# Side-chain replacements in a minibinder against a CheW-like domain

The target is a CheW-like domain-containing protein from Malonomonas rubra.

Target sequence: MTNDFRVEKREEQIRLFMADGFELSATVFLAQYAMFHSGEQTVLDLLLEEDPFLPAKSTDGEFHLIRKRMLSHVCCPVVLDDALGYSERNVRICFPGGVELQGIVKMDLPSHAARLTDYINGGSEFFPLFAEGESYLVNRHLVRNIVLID

Starting minibinder sequence: NNPNETPAQIQKKSAIAEIEEIIKIAQRQINDLKKETDEKDIAEYKVLIEKKIAKSYELAEKFGIPTDEIDAAEAEYDAVVAALEQ

Predicted starting complex, target first:
Amino acid sequence: MTNDFRVEKREEQIRLFMADGFELSATVFLAQYAMFHSGEQTVLDLLLEEDPFLPAKSTDGEFHLIRKRMLSHVCCPVVLDDALGYSERNVRICFPGGVELQGIVKMDLPSHAARLTDYINGGSEFFPLFAEGESYLVNRHLVRNIVLID
Amino acid sequence: NNPNETPAQIQKKSAIAEIEEIIKIAQRQINDLKKETDEKDIAEYKVLIEKKIAKSYELAEKFGIPTDEIDAAEAEYDAVVAALEQ
């Protein structure tokens, strides 16, 4: 039997927030390389895969299969290429049950053409939100409403 | 995945796909720029497009990817900017 070490998963600690208010700190498993961009697979890439369940290992060692549609948001590092320009909007994201996040949405459009409505309605199922000191991936399908702050 | 591909070959394929997407978006923005009349909107489009062209060249250099598509987009961008400045 040959030991095949060609692909080992990268581990990343993240915080998962469920639609019902349940919160879980867990490790997720990322591929070494992304499929559609240079570099490593990101948590966003993983959430956007077609698989409906996310494998995660909680800090107490239990293994979970997390239904992605039940995730309202995920706290994890999110890196956008600083060399690309973005129009920014300060928003408050409001979930059912009263949970709120405040932060910046970054849109790859000039400020005149960067309509938050179009970005949210036309974007991926999860979108980044940049709060002070933390980043989130927000499930747009579980957002109750978004308030523009400015 | 092809079992004969090295990690470098896999990353190069992913970078090619990334460049193609970046240039596709840049081309759309160049076409939108042709229609702009407001100086502030023109300046914002120029920043966005120039950053995408620069990122595409950076990736192409890093992964040894031919720049033909990037060169063509840059040439079109330069022509559009020149036309707006008359």

All structures and binding outcomes described here come from computational prediction, not from measurement.

## Q29N

The first design carries Q29N in binder helix 1, and the predicted effect is negative. In the parent sequence, Q29 hydrogen bonds to the backbone of target D108, whereas N29 holds no stable contact with the target. Asparagine offers the same amide on a side chain one carbon shorter, so in this setting it probably falls short of the loop. The parent sequence is kept.

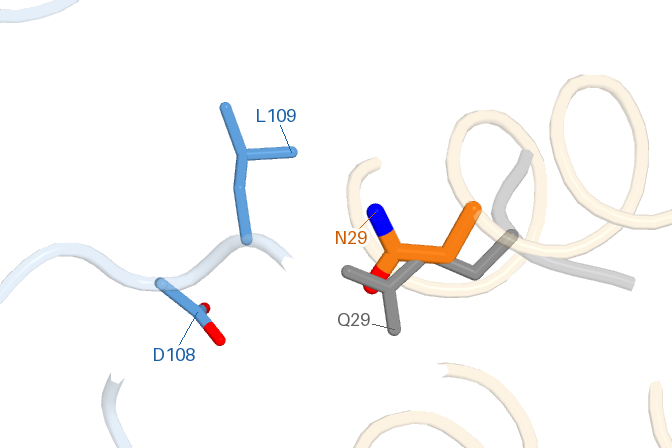
Q29N beside target D108 and L109, with the old side chain in gray, the new one in orange and target residues in blue. In every panel, a dashed line is a polar contact in that particular model; the text follows the consensus of the predictions, so the two can differ.

## E18S and I25L

Combining E18S and I25L, both in helix 1, has a strongly negative predicted effect. Binder E18 normally lies against target H37 and hydrogen bonds to both the backbone and side chain of S38, while binder I25 only grazes target D108. The design cannot be placed on the target with confidence. Serine is probably too short to reproduce the glutamate's bonds, although the two replacements are not separated here. Neither is retained.

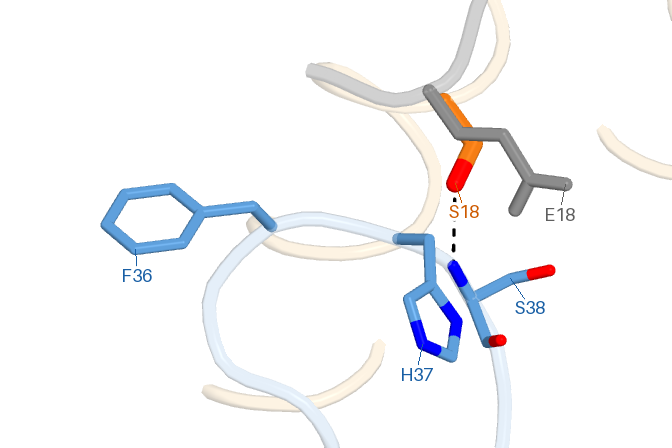
E18S with target F36, H37 and S38.

## E18L and E44V

With E18L in helix 1 and E44V in helix 2, the predicted effect is strongly negative. Besides the hold of binder E18 on target H37 and S38, the parent sequence has E44 resting on target P110 and hydrogen bonding to the backbone and side chain of S111. No reliable binding arrangement emerges for the design. Leucine and valine side chains cannot form hydrogen bonds, so polar attachments to separate target loops are removed together, which may explain the result. The pair is discarded.

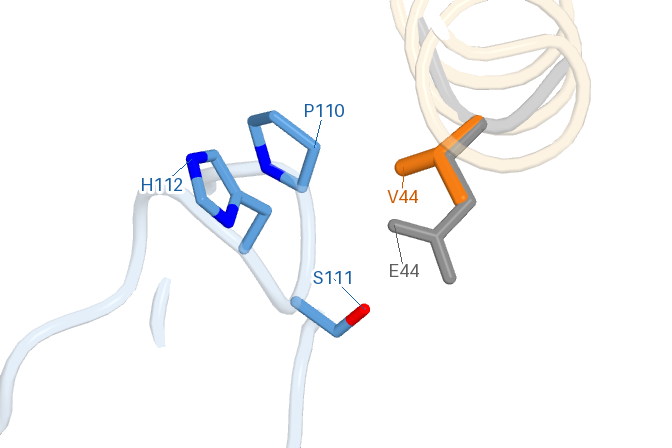
E44V laid onto the pose of the parent sequence, with target P110, S111 and H112.

## S14G and E44M

S14G in helix 1, together with E44M in helix 2, gives a positive predicted effect. Binder S14 hydrogen bonds to the backbone of target A34 and M35 and leans on H37; G14 only brushes the stretch from M35 to S38. Binder M44 gives up the glutamate's bonds to target S111 but stays against P110.

The gain comes despite lost hydrogen bonds. A flexible, nonpolar methionine may suit the proline ring, and glycine may let the helix settle more easily against the target loop, but neither can be credited alone. This design becomes the parent sequence.

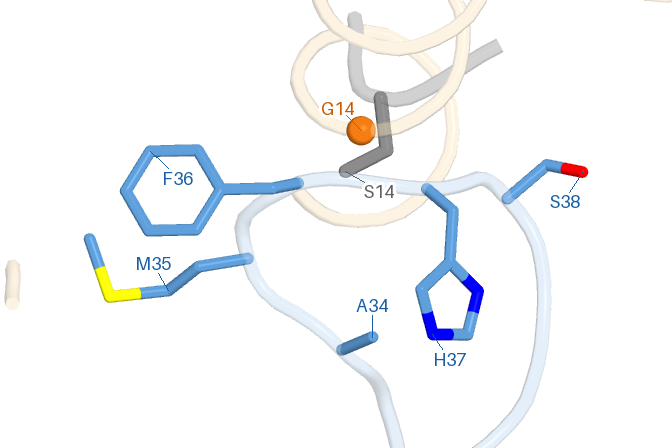
S14G with target A34, M35, F36, H37 and S38.

## Q29N and L48F

The predicted effect of Q29N plus the helix 2 replacement L48F is negative. Binder N29 loses the hydrogen bond to the target D108 backbone and merely skims P110. Binder L48 sits on target G85 and L109, whereas F48 lies over D108, L109 and P110. Elsewhere, binder M44 comes away from target P110, and binder K51 from target L84. The larger ring may be seated in a way that disturbs its helix 2 neighbours, with the missing hydrogen bond as a further cost. The parent sequence stands.

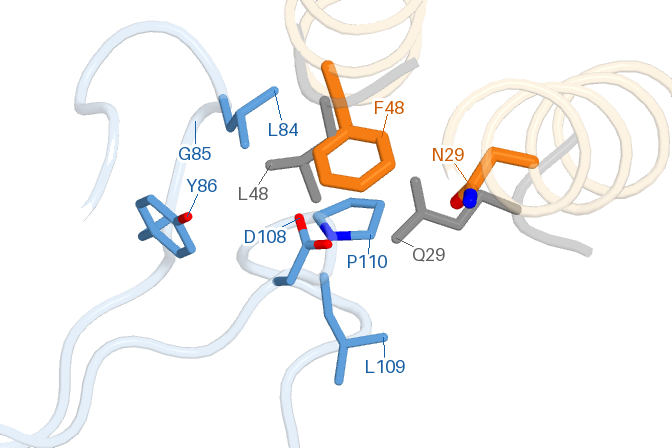
L48F and Q29N with target L84, G85, Y86, D108, L109 and P110.

## E5K and K52H

This design pairs E5K, in the binder's N-terminal loop, with K52H in helix 2, and its predicted effect is strongly negative. Binder E5 has no lasting target contact, but K52 forms a salt bridge with target D108. The position of the new design on the target is uncertain. Histidine is shorter than lysine and mostly uncharged at neutral pH, making loss of the salt bridge the likelier cause, though E5K may contribute. Both are dropped.

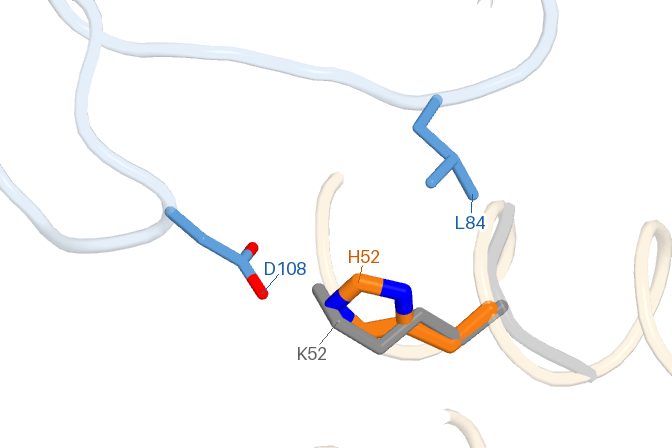
K52H laid onto the pose of the parent sequence, with target L84 and D108.

## Q29I and D41H

A strongly negative predicted effect follows from Q29I in helix 1 and D41H in helix 2. In the parent sequence, binder Q29 bonds to the target D108 backbone and binder D41 rests against target P110. The design yields no dependable pose. Isoleucine has no amide to offer the backbone, and histidine puts a bulkier ring beside the proline; either could be responsible. Neither is carried forward.

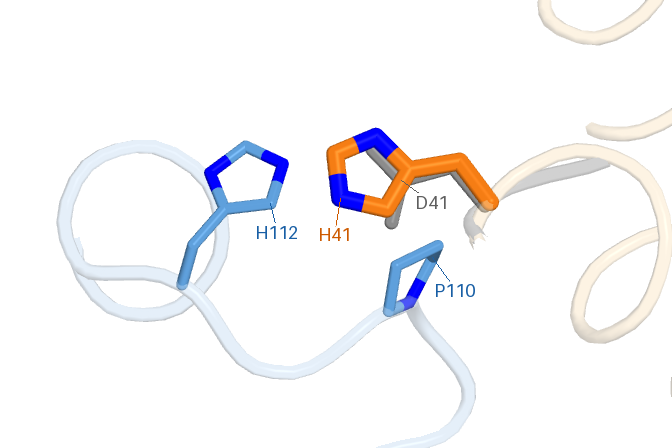
D41H laid onto the pose of the parent sequence, with target P110 and H112.

## K51R

For K51R alone, in helix 2, the predicted effect is negative. Lysine and arginine both lie along target A83, L84 and G85. The other change is that binder E18 no longer sits close to the like-charged target D81, which would ordinarily be a relief. The contacts therefore do not explain the result, and K51 stays.

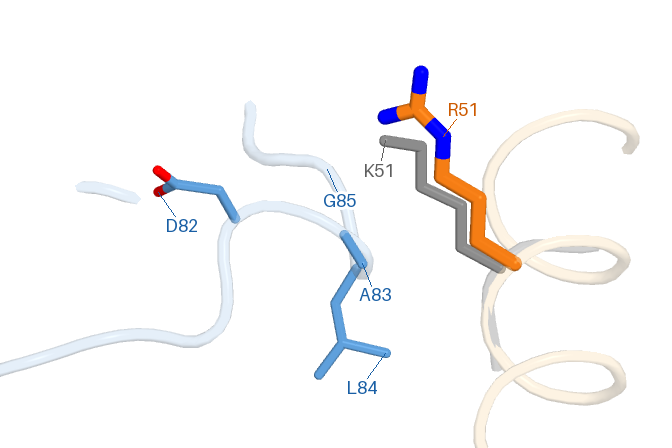
K51R with target D82, A83, L84 and G85.

## P7F and A17I

Enlarging two helix 1 side chains with P7F and A17I has a negative predicted effect. Binder F7 keeps the proline's contact with target Y33 and also reaches target V7, while binder I17 meets target F36 just as alanine does. However, binder I10 loses its contact with Y33. The added bulk may hold the helix slightly off these aromatic residues, so that a new contact comes at the expense of an existing one. The parent sequence is unchanged.

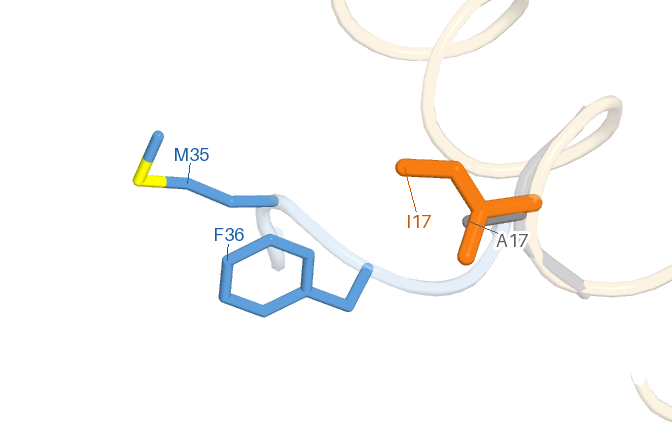
A17I with target M35 and F36.

## T6N and E18A

When T6N in the N-terminal loop accompanies E18A in helix 1, the predicted effect is strongly negative. Binder T6 makes no persistent target contact, whereas E18 engages target H37 and S38 while lying near the acidic D81. No trustworthy pose is obtained. Alanine removes the like-charge pairing but also the hydrogen bonds, and the result suggests that the bonds matter more, with the caveat that T6N is present too. The design is set aside.

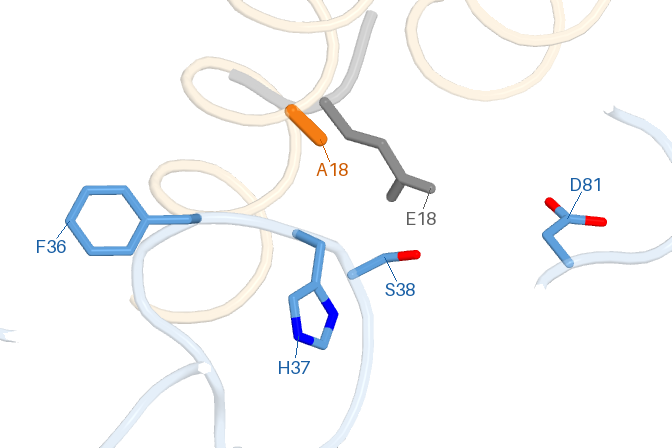
E18A with target F36, H37, S38 and D81.

## I25L and L48F

I25L in helix 1 and L48F in helix 2 together produce a positive predicted effect. The faint contact of binder I25 with target D108 disappears with leucine. Binder F48 keeps the contacts of L48 with target G85 and L109 and extends to Y86 and D108.

Unlike in the earlier F48 design, the ring covers G85 and Y86. A glycine leaves the target backbone exposed, which plausibly suits a flat aromatic side chain. L25 may help indirectly, so the gain belongs to the pair. Both join G14 and M44 in the new parent sequence.

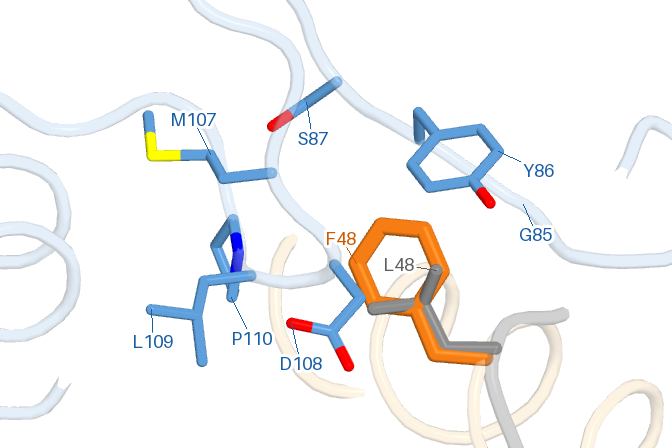
L48F with target G85, Y86, S87, M107, D108, L109 and P110.

## E18L and K52D

The design with E18L in helix 1 and K52D in helix 2 shows a strongly negative predicted effect. The binder adopts a different pose, in which L18 touches target M35 in place of H37 and S38, and D52 forms a salt bridge with target K9 in place of D108. In the original pose, aspartate would face another acid and leucine could not bond to S38, so the new contacts probably reflect the loss of both anchors. The parent sequence is retained.

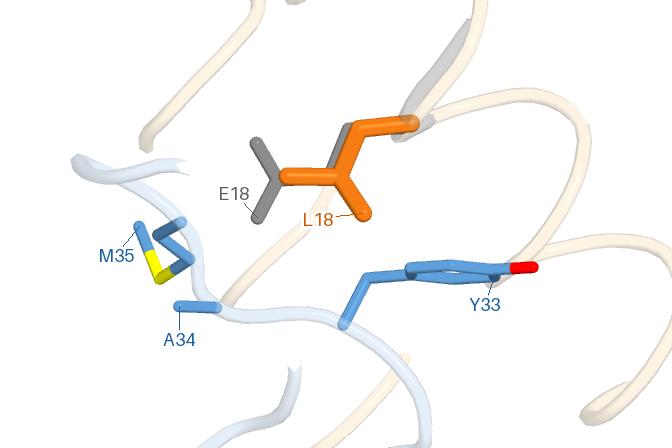
E18L with target Y33, A34 and M35, with the previous binder laid onto the new pose.

## Q29N with L25 and F48 present

Applied to the current parent sequence, Q29N has a positive predicted effect. Binder N29 now preserves the glutamine's hydrogen bond to the target D108 backbone. Where it can reach, the shorter side chain may form this bond with less loss of flexibility.

This design differs from the earlier Q29N and L48F design only by I25L. Binder position 25, one helical turn from 29, thus appears to influence how these side chains meet the target, even without a stable contact of its own. N29 is adopted into the parent sequence.

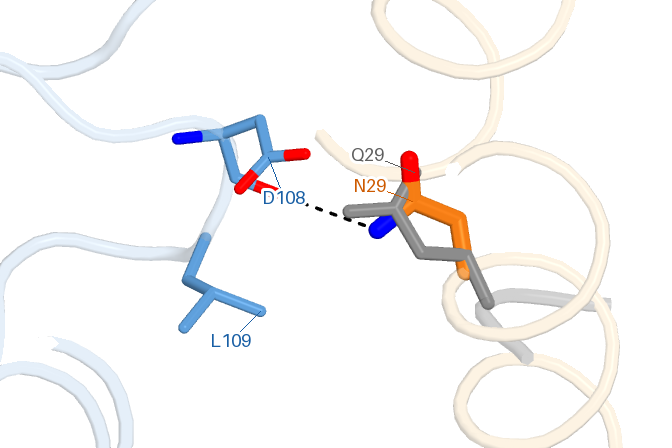
Q29N with target D108 and L109.

## Q9E and E76A

Q9E in helix 1 and E76A in helix 3 have a strongly negative predicted effect in combination. Neither binder position holds a stable target contact before or after replacement, so the contacts leave the result unexplained. Neither replacement is kept.

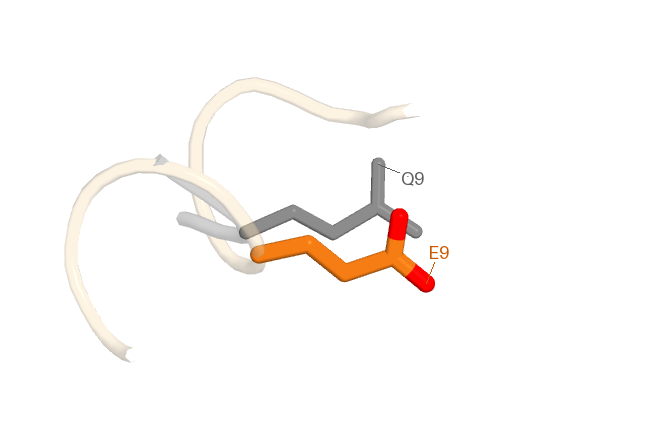
Q9E with the previous binder laid onto the new pose, where no target residue is near enough to be drawn.

## I10D and K55G

For I10D in helix 1 with K55G in helix 2, the predicted effect is strongly negative. In the parent sequence, binder I10 lies on target Y33, and binder K55 forms a salt bridge with target D81 while resting on L84. The design has no well-defined pose. Aspartate is a poor partner for an aromatic face, and glycine removes both the charge and the carbon chain of lysine and may weaken the helix. Any of these could contribute, and the pair is rejected.

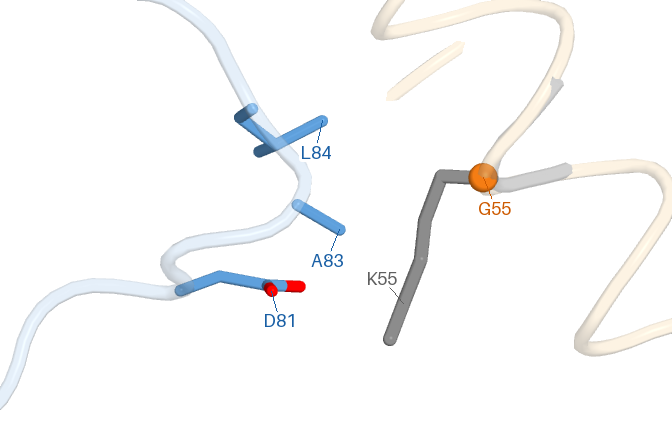
K55G laid onto the pose of the parent sequence, with target D81, A83 and L84.

## I22L and E76A

With I22L in helix 1 and E76A in helix 3, the predicted effect is essentially neutral. Binder L22 gains a contact with target L84 that isoleucine lacks, and position 76 still has no stable target contact. The extra nonpolar contact brings no evident benefit. The tolerance of E76A here points toward Q9E as the source of the earlier loss, although Q9E is never tested alone. The parent sequence remains in place.

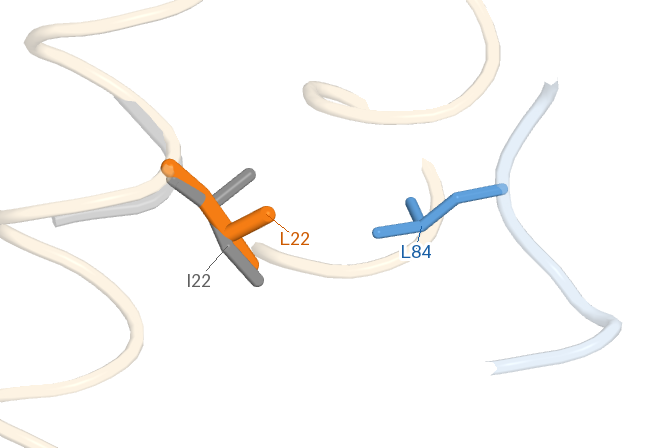
I22L with target L84.

## The resulting design

The best design overall carries S14G, I25L, Q29N, E44M and L48F. Its predicted binding is much better than that of the starting design, and its interface is modelled with confidence.

Final sequence: NNPNETPAQIQKKGAIAEIEEIIKLAQRNINDLKKETDEKDIAMYKVFIEKKIAKSYELAEKFGIPTDEIDAAEAEYDAVVAALEQ

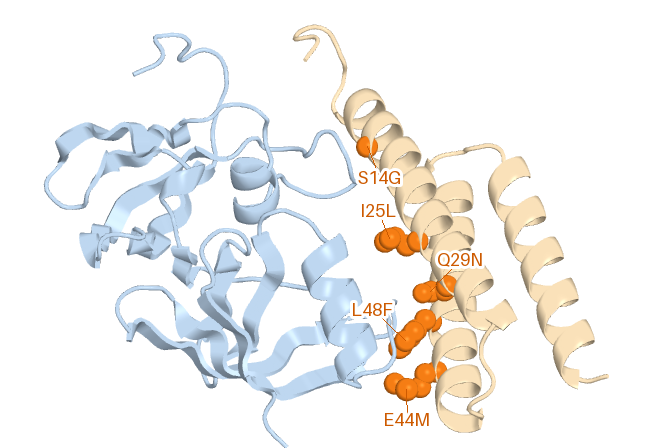
The whole final complex, with the target in pale blue, the binder in pale orange and side chains that differ from the start as orange spheres.

## What the predictions favor

Along the target loop from Y33 to S38, the predictions favor binder P7, I10 and Q11 against Y33, a small A17 against F36, and F63 against S38. Glycine serves at binder position 14, at least alongside M44. Binder E18 supplies hydrogen bonds to target S38, and every design that replaces it fares much worse, though always with a second replacement present.

Across target residues 81 to 87 and 108 to 112, the preferred surface combines nonpolar side chains with well-placed polar ones. Binder F48 covers target G85, Y86, D108 and L109, while M44 and Y45 meet P110. Binder D41 also touches P110 and hydrogen bonds to H112. Lysines at binder positions 52 and 55 pair with target D108 and D81, and lysine is preferred to arginine at 51, beside target L84 and G85. Binder position 29 calls for an amide that reaches the target D108 backbone, with asparagine favored only when L25 and F48 are both present.

The predictions argue against removing the hydrogen bonds of binder E18, neutralizing or reversing the salt-bridging lysines, putting an acid against target Y33, or enlarging binder positions 7 and 17 together. They also caution against assuming that an added contact is a gain, or that a position without contacts can be changed freely.